Tuning an antibody Fv against an HMA domain

The target was an HMA (heavy-metal-associated) domain-containing protein, possibly just one domain of it. Its binding site was a patch of neighboring loops bordered by the end of a helix.

Target sequence: MKKNVYAVSGMKCVHCKANVENALKALNGVASAEANLEEANVTVEYDESKVNPSELKEAVDNSGRYELSL

Starting antibody Fv: VH: QVQLVQSGAEVKKPGASVKVSCRASGYTSTRTYFSWVRQAPGQGLEWMGWIRLQIDNKDYSQKLQGRVTMTTDTSTNTVYMELRTLQSDDTAVYYCARGNLGGKGGTTDGGMDVWGQGTTVTVSS VL: DVVMTQSPLSLPVTLGQPASISCRSSQSLLHSNGNNELNWFQQGPGQSPRRLIYKASNRDSGVPDRFSGSGSGTDFTLKISRVEAEDVGVYYCMQGLSDYDTFGGGTKVEIK

Computed backbone of the complex, before any changes:
Amino acid sequence: MKKNVYAVSGMKCVHCKANVENALKALNGVASAEANLEEANVTVEYDESKVNPSELKEAVDNSGRYELSL
Amino acid sequence: QVQLVQSGAEVKKPGASVKVSCRASGYTSTRTYFSWVRQAPGQGLEWMGWIRLQIDNKDYSQKLQGRVTMTTDTSTNTVYMELRTLQSDDTAVYYCARGNLGGKGGTTDGGMDVWGQGTTVTVSS
Amino acid sequence: DVVMTQSPLSLPVTLGQPASISCRSSQSLLHSNGNNELNWFQQGPGQSPRRLIYKASNRDSGVPDRFSGSGSGTDFTLKISRVEAEDVGVYYCMQGLSDYDTFGGGTKVEIK
């Protein structure tokens, strides 16, 4: 299990936070995802044998007007 | 400085489709997105949807869902808006406008900071 | 959906006098980082819209300082301290809180 914090651009409200968290949690291998609107980031705990950072980015970027930065 | 140049005026009959282009002639990035906004004669601004230029991600207003399609050509920095099954109340000026997701920390300028010149679409029977 | 309500619909002003335009949203536009996701646009006759104010109170580059935005939560105001001839046109507020945008109905400013 790996736990990383990624910057996320474009989150503006609790709906945006939920969208980002849900998109990450839907990935096989993600144990938790907690977005922080004030800090504009997301903390992700994941199994790096099942999911990689590029897949985390793709999930966030496709969930709305957001960009996860690696 | 970014400029948005839109395709020329269109005249259509009811039931037809129209496809309007919007080309960005300056810097774009993975954070750049484009909104389409229309304005019927004497009316206010109506948001139609947005599309990301460099990834295939988009969303449309609920009112236009099913009739509108937005696409991109990243090789030319161009976005397209196609509206199908045109009716007379689709007569409007159609604008594209640029937005950015913002930088680290989410402290950016918000959306629609640059606008195209507008494309007049007239639907008449 | 977030509904944006502007008032007045029409605002005739005397040249050189102040003008004030109101915008109200059906939901709070306050982000937890302290920013309000409310923008103001100006559209002169026959022209494309131009953004004046972003995040309720920040003037875009090149916007005269006679324009100011204020407000928080659900109630916002655009003020022109001294109206000039080039200020005629329609002013729109817009919310950008989620990944969809909603405009107010517009306020037409004209010289009387």

Binder residues are marked HC (heavy chain) or LC (light chain), and unmarked residues belong to the target. Numbering runs sequentially along each chain, without an antibody scheme. All structures and outcomes here were computed, with no affinity measurements behind them.

In the starting model, target Lys12 formed a salt bridge with LC Glu37, while Arg65 paired with LC Asp101 and rested against HC Tyr33, HC Trp50 and HC Leu101. Each mutant was built from and compared with the reference, meaning the best design so far.

1. HC Tyr33→Gly + HC Gly102→Ile + LC Asp99→Lys ranked far worse than the starting design. HC Tyr33 had packed against Arg65 and hydrogen-bonded to it, while the other two positions only grazed the target. The mutant could not be placed reliably. Removing the ring and adding a positive charge near Arg65 may both have hurt.

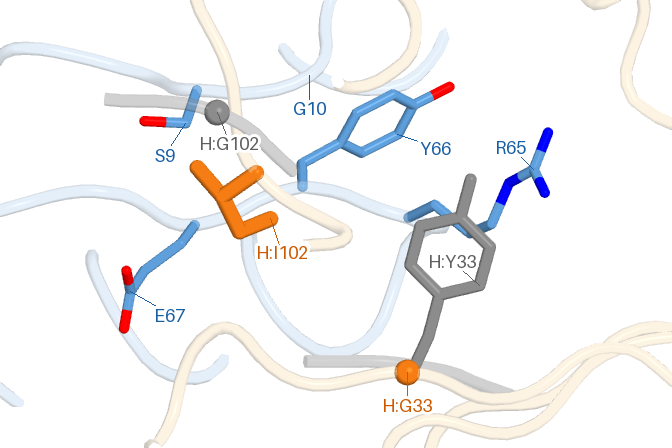
HC Gly102→Ile and HC Tyr33→Gly laid onto the reference pose near Ser9, Arg65 and Glu67, with old side chains gray, new ones orange and target residues blue. These views use one predicted model apiece and draw its polar contacts as dashes; the text goes by what most predictions agree on, which may be fewer bonds.

2. HC Asn57→Gln + HC Leu101→Gln + LC Glu37→Tyr brought a large predicted loss. HC Asn57 had hydrogen-bonded to the backbone of Asp61 and Gly64, and HC Leu101 had lain against Arg65, Tyr66 and Glu67. No trustworthy pose emerged, but making that leucine polar and removing Lys12's charge partner were plausible causes.

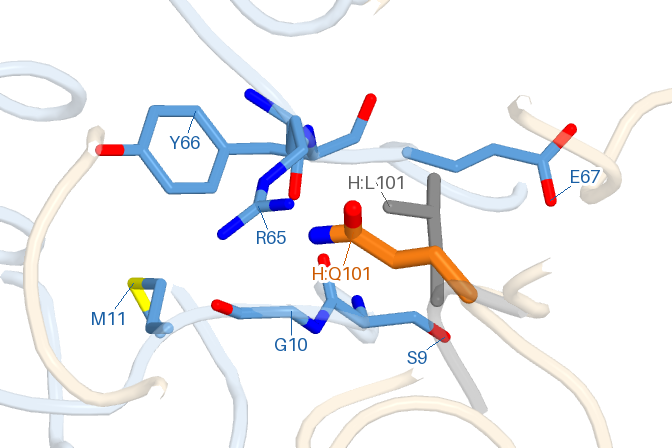
HC Leu101→Gln overlaid on the reference pose, with Gly10, Arg65, Tyr66 and Glu67.

3. LC Glu37→Ser + LC Leu97→Arg + LC Asp101→Arg was predicted to weaken binding greatly. It removed the acidic partners of Lys12 and Arg65, along with a leucine that had touched Lys12 and Cys13. The pose was uncertain, though the new arginines would probably have repelled this positive patch.

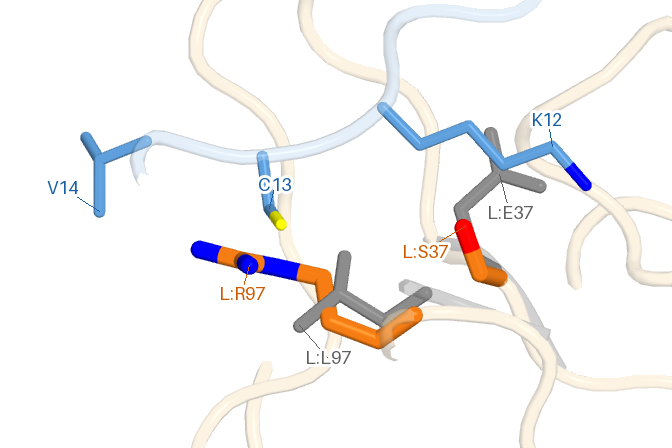
LC Leu97→Arg and LC Glu37→Ser overlaid on the reference pose near Lys12 and Cys13.

4. HC Arg52→Ile + HC Ile55→Lys ranked level with the reference and was not kept. HC Ile52 made no steady contact, but HC Lys55 took over the arginine's hydrogen bond to the Tyr66 backbone. It also replaced packing against Asp61 with a salt bridge. Its closeness to positive Lys57, plus contacts lost elsewhere with Asn62 and Arg65, may have offset that.

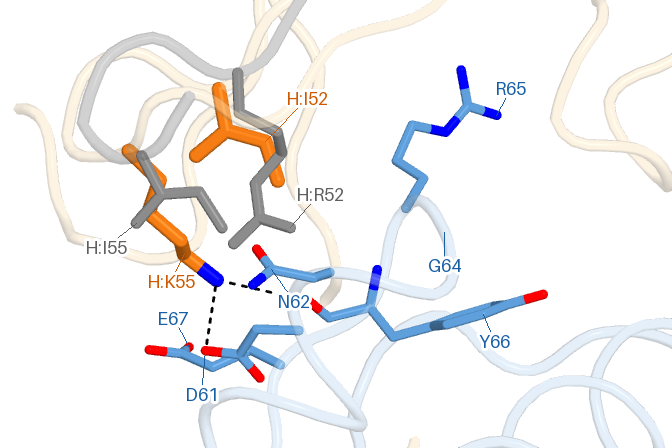
HC Ile55→Lys and HC Arg52→Ile with Asp61, Tyr66 and Glu67.

5. HC Asn57→His + LC Ser98→Asp + LC Asp101→Gly underperformed badly in silico, leaving no dependable pose. Previously, HC Asn57 had held the backbone of Asp61 and Gly64, and the LC Ser98 backbone had hydrogen-bonded to Arg65. Losing LC Asp101's salt bridge to Arg65 was a likely contributor, though it was not tested alone.

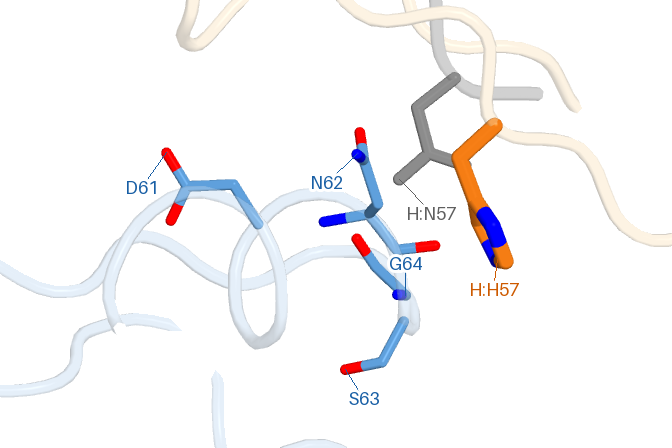
HC Asn57→His with Asp61, Asn62 and Gly64.

6. LC Glu37→Tyr + LC Asp101→Gln ranked far worse. The acids facing Lys12 and Arg65 became neutral, and no convincing complex was found. Tyrosine and glutamine can still form hydrogen bonds, which suggested that polarity could not replace charge at one or both positions.

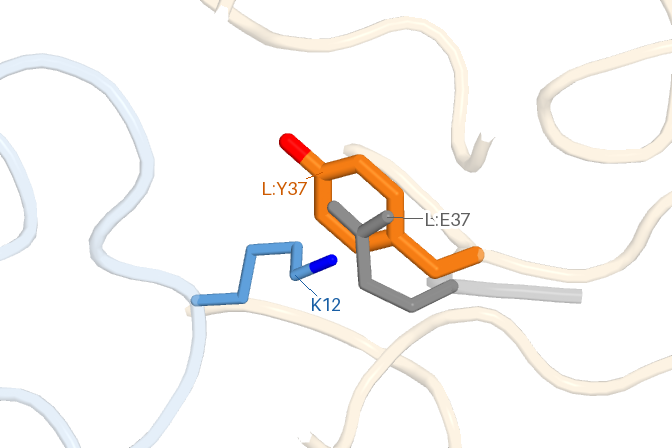
LC Glu37→Tyr beside Lys12.

7. HC Gly105→Lys + LC Asn33→Asp + LC Tyr100→Asp left the ranking essentially unchanged. The original residues had only skimmed Ala40, Glu38 and Arg65, respectively. The lysine brushed Glu38 and Glu39 without forming a salt bridge, and neither aspartate found a steady partner. LC Ser98 lost its backbone hydrogen bond to Arg65 at no evident cost.

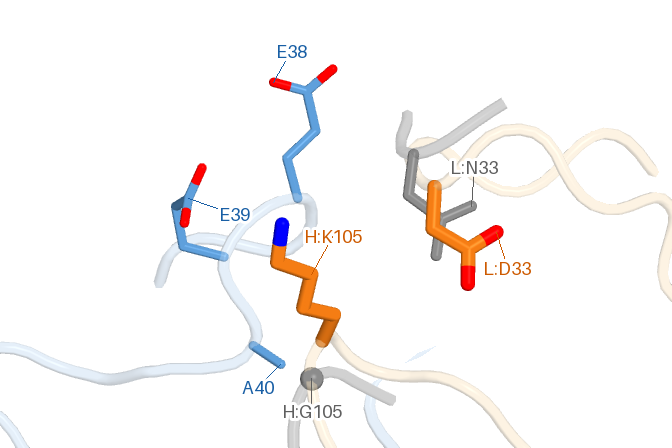
HC Gly105→Lys and LC Asn33→Asp with Glu38, Glu39 and Ala40.

8. HC Gly105→Val + LC Asn33→Ser was neutral in silico. Both positions went from glancing contact to packing against Glu38. Extra contact at this edge of the site apparently added little.

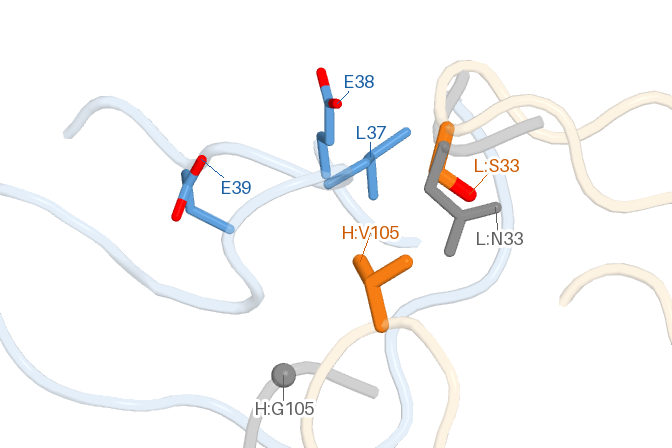
HC Gly105→Val and LC Asn33→Ser near Leu37, Glu38 and Glu39, with the old binder laid onto the new pose.

9. LC Leu97→Phe ranked about the same, so the starting design remained the reference. Leucine had rested on Lys12 and Cys13, whereas phenylalanine rested only on Cys13, and LC Ser98 again let go of Arg65. The larger hydrophobic side chain seemed to be tolerated without helping.

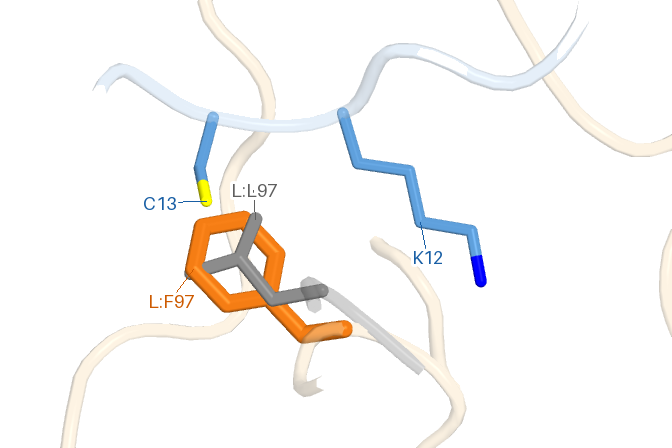
LC Leu97→Phe beside Lys12 and Cys13.

10. HC Arg31→Ser + HC Gly102→Ala gave a predicted gain and became the reference. The arginine had formed a salt bridge with Glu67 and hydrogen bonds to Ser9 and Ser69. The serine simply hydrogen-bonded to Glu67, and the alanine hardly reached the target. Elsewhere, LC Ser32 gained a hydrogen bond to the Glu38 backbone, while HC Thr30, LC His31 and LC Leu97 gave up contacts. These exchanges did not clearly explain the gain.

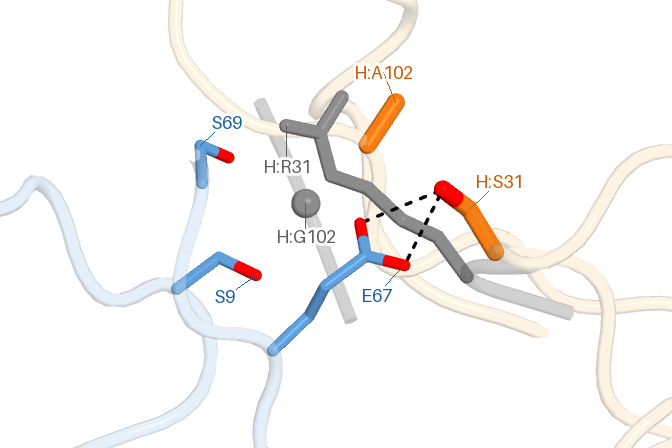
HC Arg31→Ser and HC Gly102→Ala with Ser9, Glu67 and Ser69.

11. LC Ser32→Gly made no appreciable difference to the ranking and was set aside. The newly acquired hydrogen bond to the Glu38 backbone gave way to a faint touch, suggesting that it had contributed little.

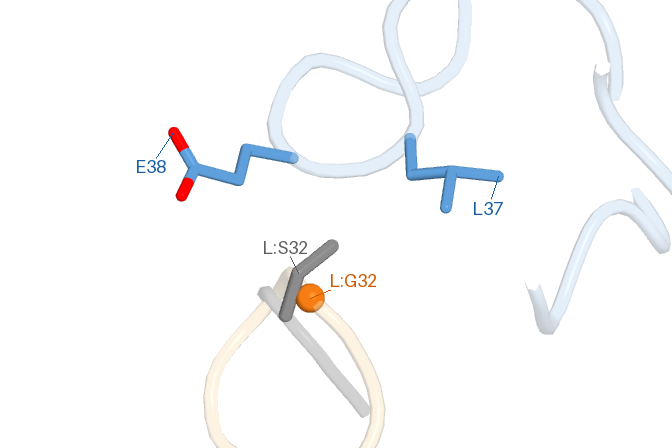
LC Ser32→Gly near Leu37 and Glu38.

12. HC Asn57→Ser + LC His31→Tyr + LC Gly96→Tyr was predicted to weaken binding. HC Ser57 preserved the hydrogen bonds to Asp61 and Gly64. LC Tyr31 still engaged Met11 and Lys12, but traded packing against Leu37 for a hydrogen bond to its backbone. LC Tyr96 lost the glycine's backbone hydrogen bond to Lys12. The bulky rings may have fitted poorly around that lysine.

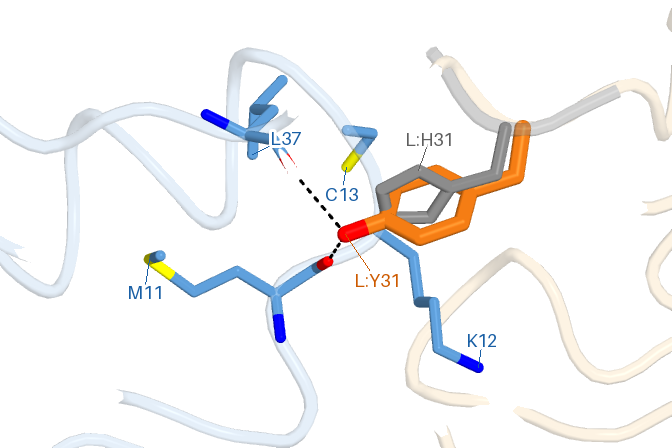
LC His31→Tyr with Met11, Lys12 and Leu37.

13. With HC Ser35→Trp + LC Asp99→Trp, the design suffered a large predicted loss. Both original residues had lightly touched Arg65, and LC Asp99 had also grazed Cys16, Asn19 and Tyr66. No reliable pose remained, perhaps because tryptophan crowded the space around Arg65.

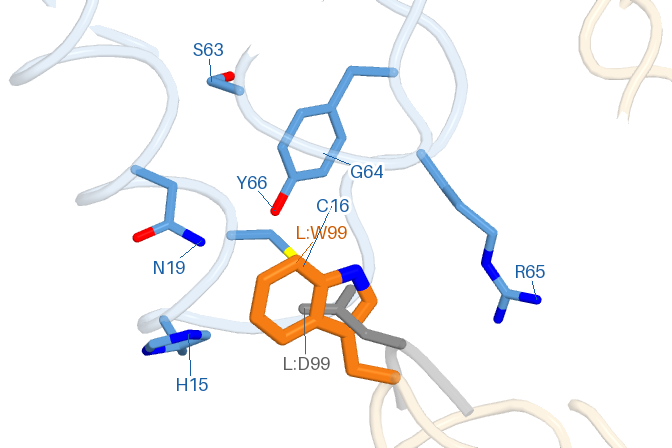
LC Asp99→Trp with Cys16, Asn19, Arg65 and Tyr66.

14. HC Thr28→Ile + HC Leu101→Ile + HC Gly103→Val outperformed the reference in silico and replaced it. Of the new residues, only HC Ile101 made steady contact. It kept leucine's packing against Arg65 and Tyr66, left Glu67, and lay against Ser9 instead of hydrogen-bonding to it. Hydrogen bonds appeared from HC Thr30 to Glu67 and from HC Arg52 to the Asp61 backbone, while those of HC Ser31 and HC Asn57 disappeared. Isoleucine's branching may have suited this surface, but no substitution could be credited alone.

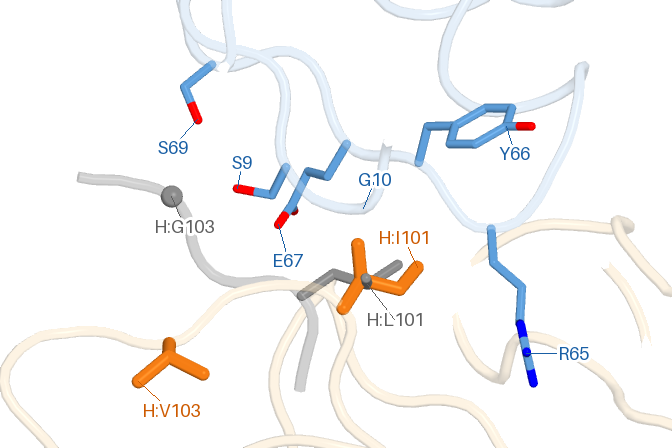
HC Leu101→Ile and HC Gly103→Val with Ser9, Arg65, Tyr66 and Glu67.

15. HC Asp56→Gly was predicted to strengthen binding and was carried forward. The aspartate had merely brushed Asn62, and the glycine made no steady contact. Nearby, however, HC Arg52 exchanged its hydrogen bond to the Asp61 backbone for salt bridges with Asp61 and Glu67, despite approaching Lys57. Removing a neighboring negative charge, or loosening the loop, may have freed the arginine to reach these acids.

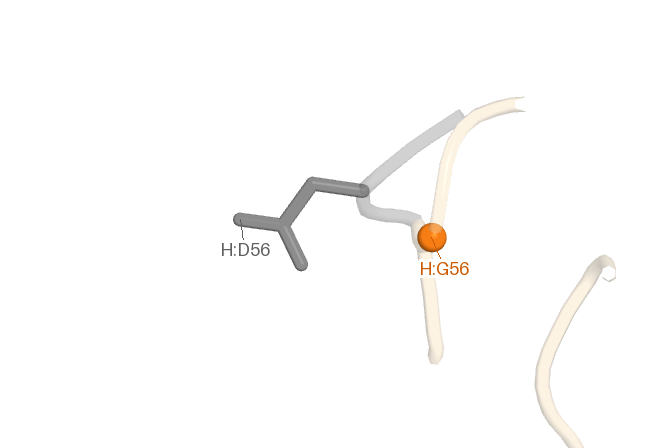
Close-up of HC Asp56→Gly, with no target residue near enough to draw.

That mutant was the best design overall and ranked far better than the start, with a confidently predicted interface. It carried HC Thr28→Ile + HC Arg31→Ser + HC Asp56→Gly + HC Leu101→Ile + HC Gly102→Ala + HC Gly103→Val, with the LC unchanged.

Final design: VH: QVQLVQSGAEVKKPGASVKVSCRASGYISTSTYFSWVRQAPGQGLEWMGWIRLQIGNKDYSQKLQGRVTMTTDTSTNTVYMELRTLQSDDTAVYYCARGNIAVKGGTTDGGMDVWGQGTTVTVSS VL: DVVMTQSPLSLPVTLGQPASISCRSSQSLLHSNGNNELNWFQQGPGQSPRRLIYKASNRDSGVPDRFSGSGSGTDFTLKISRVEAEDVGVYYCMQGLSDYDTFGGGTKVEIK

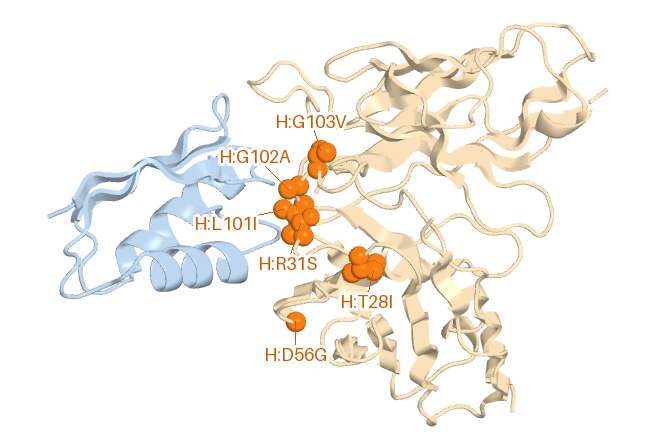
The final complex, with the target pale blue, the binder pale orange and side chains that differ from the start as orange spheres.

For this target, the predictions favored acidic partners for Lys12 and Arg65, surrounded by close packing. LC Glu37 paired with Lys12, flanked by LC His31 and LC Leu97. LC Asp101 paired with Arg65, which lay against aromatic HC Tyr33 and HC Trp50, hydrophobic HC Ile101, and LC Asp99.

The target's acids favored positive partners: HC Arg52 for Asp61 and Glu67, helped by glycine at HC position 56, and HC Lys104 for Glu67. Small polar side chains completed the site, with HC Thr30 hydrogen-bonding to Glu67 and HC Asn57 again holding the backbone of Asp61 and Gly64 in the final model.

Added contact around Glu38 offered little. Although every loss involved combined substitutions, the predictions argued against removing the acids at LC positions 37 and 101, placing positive charge near Lys12 or Arg65, or replacing small residues beside them with bulky rings.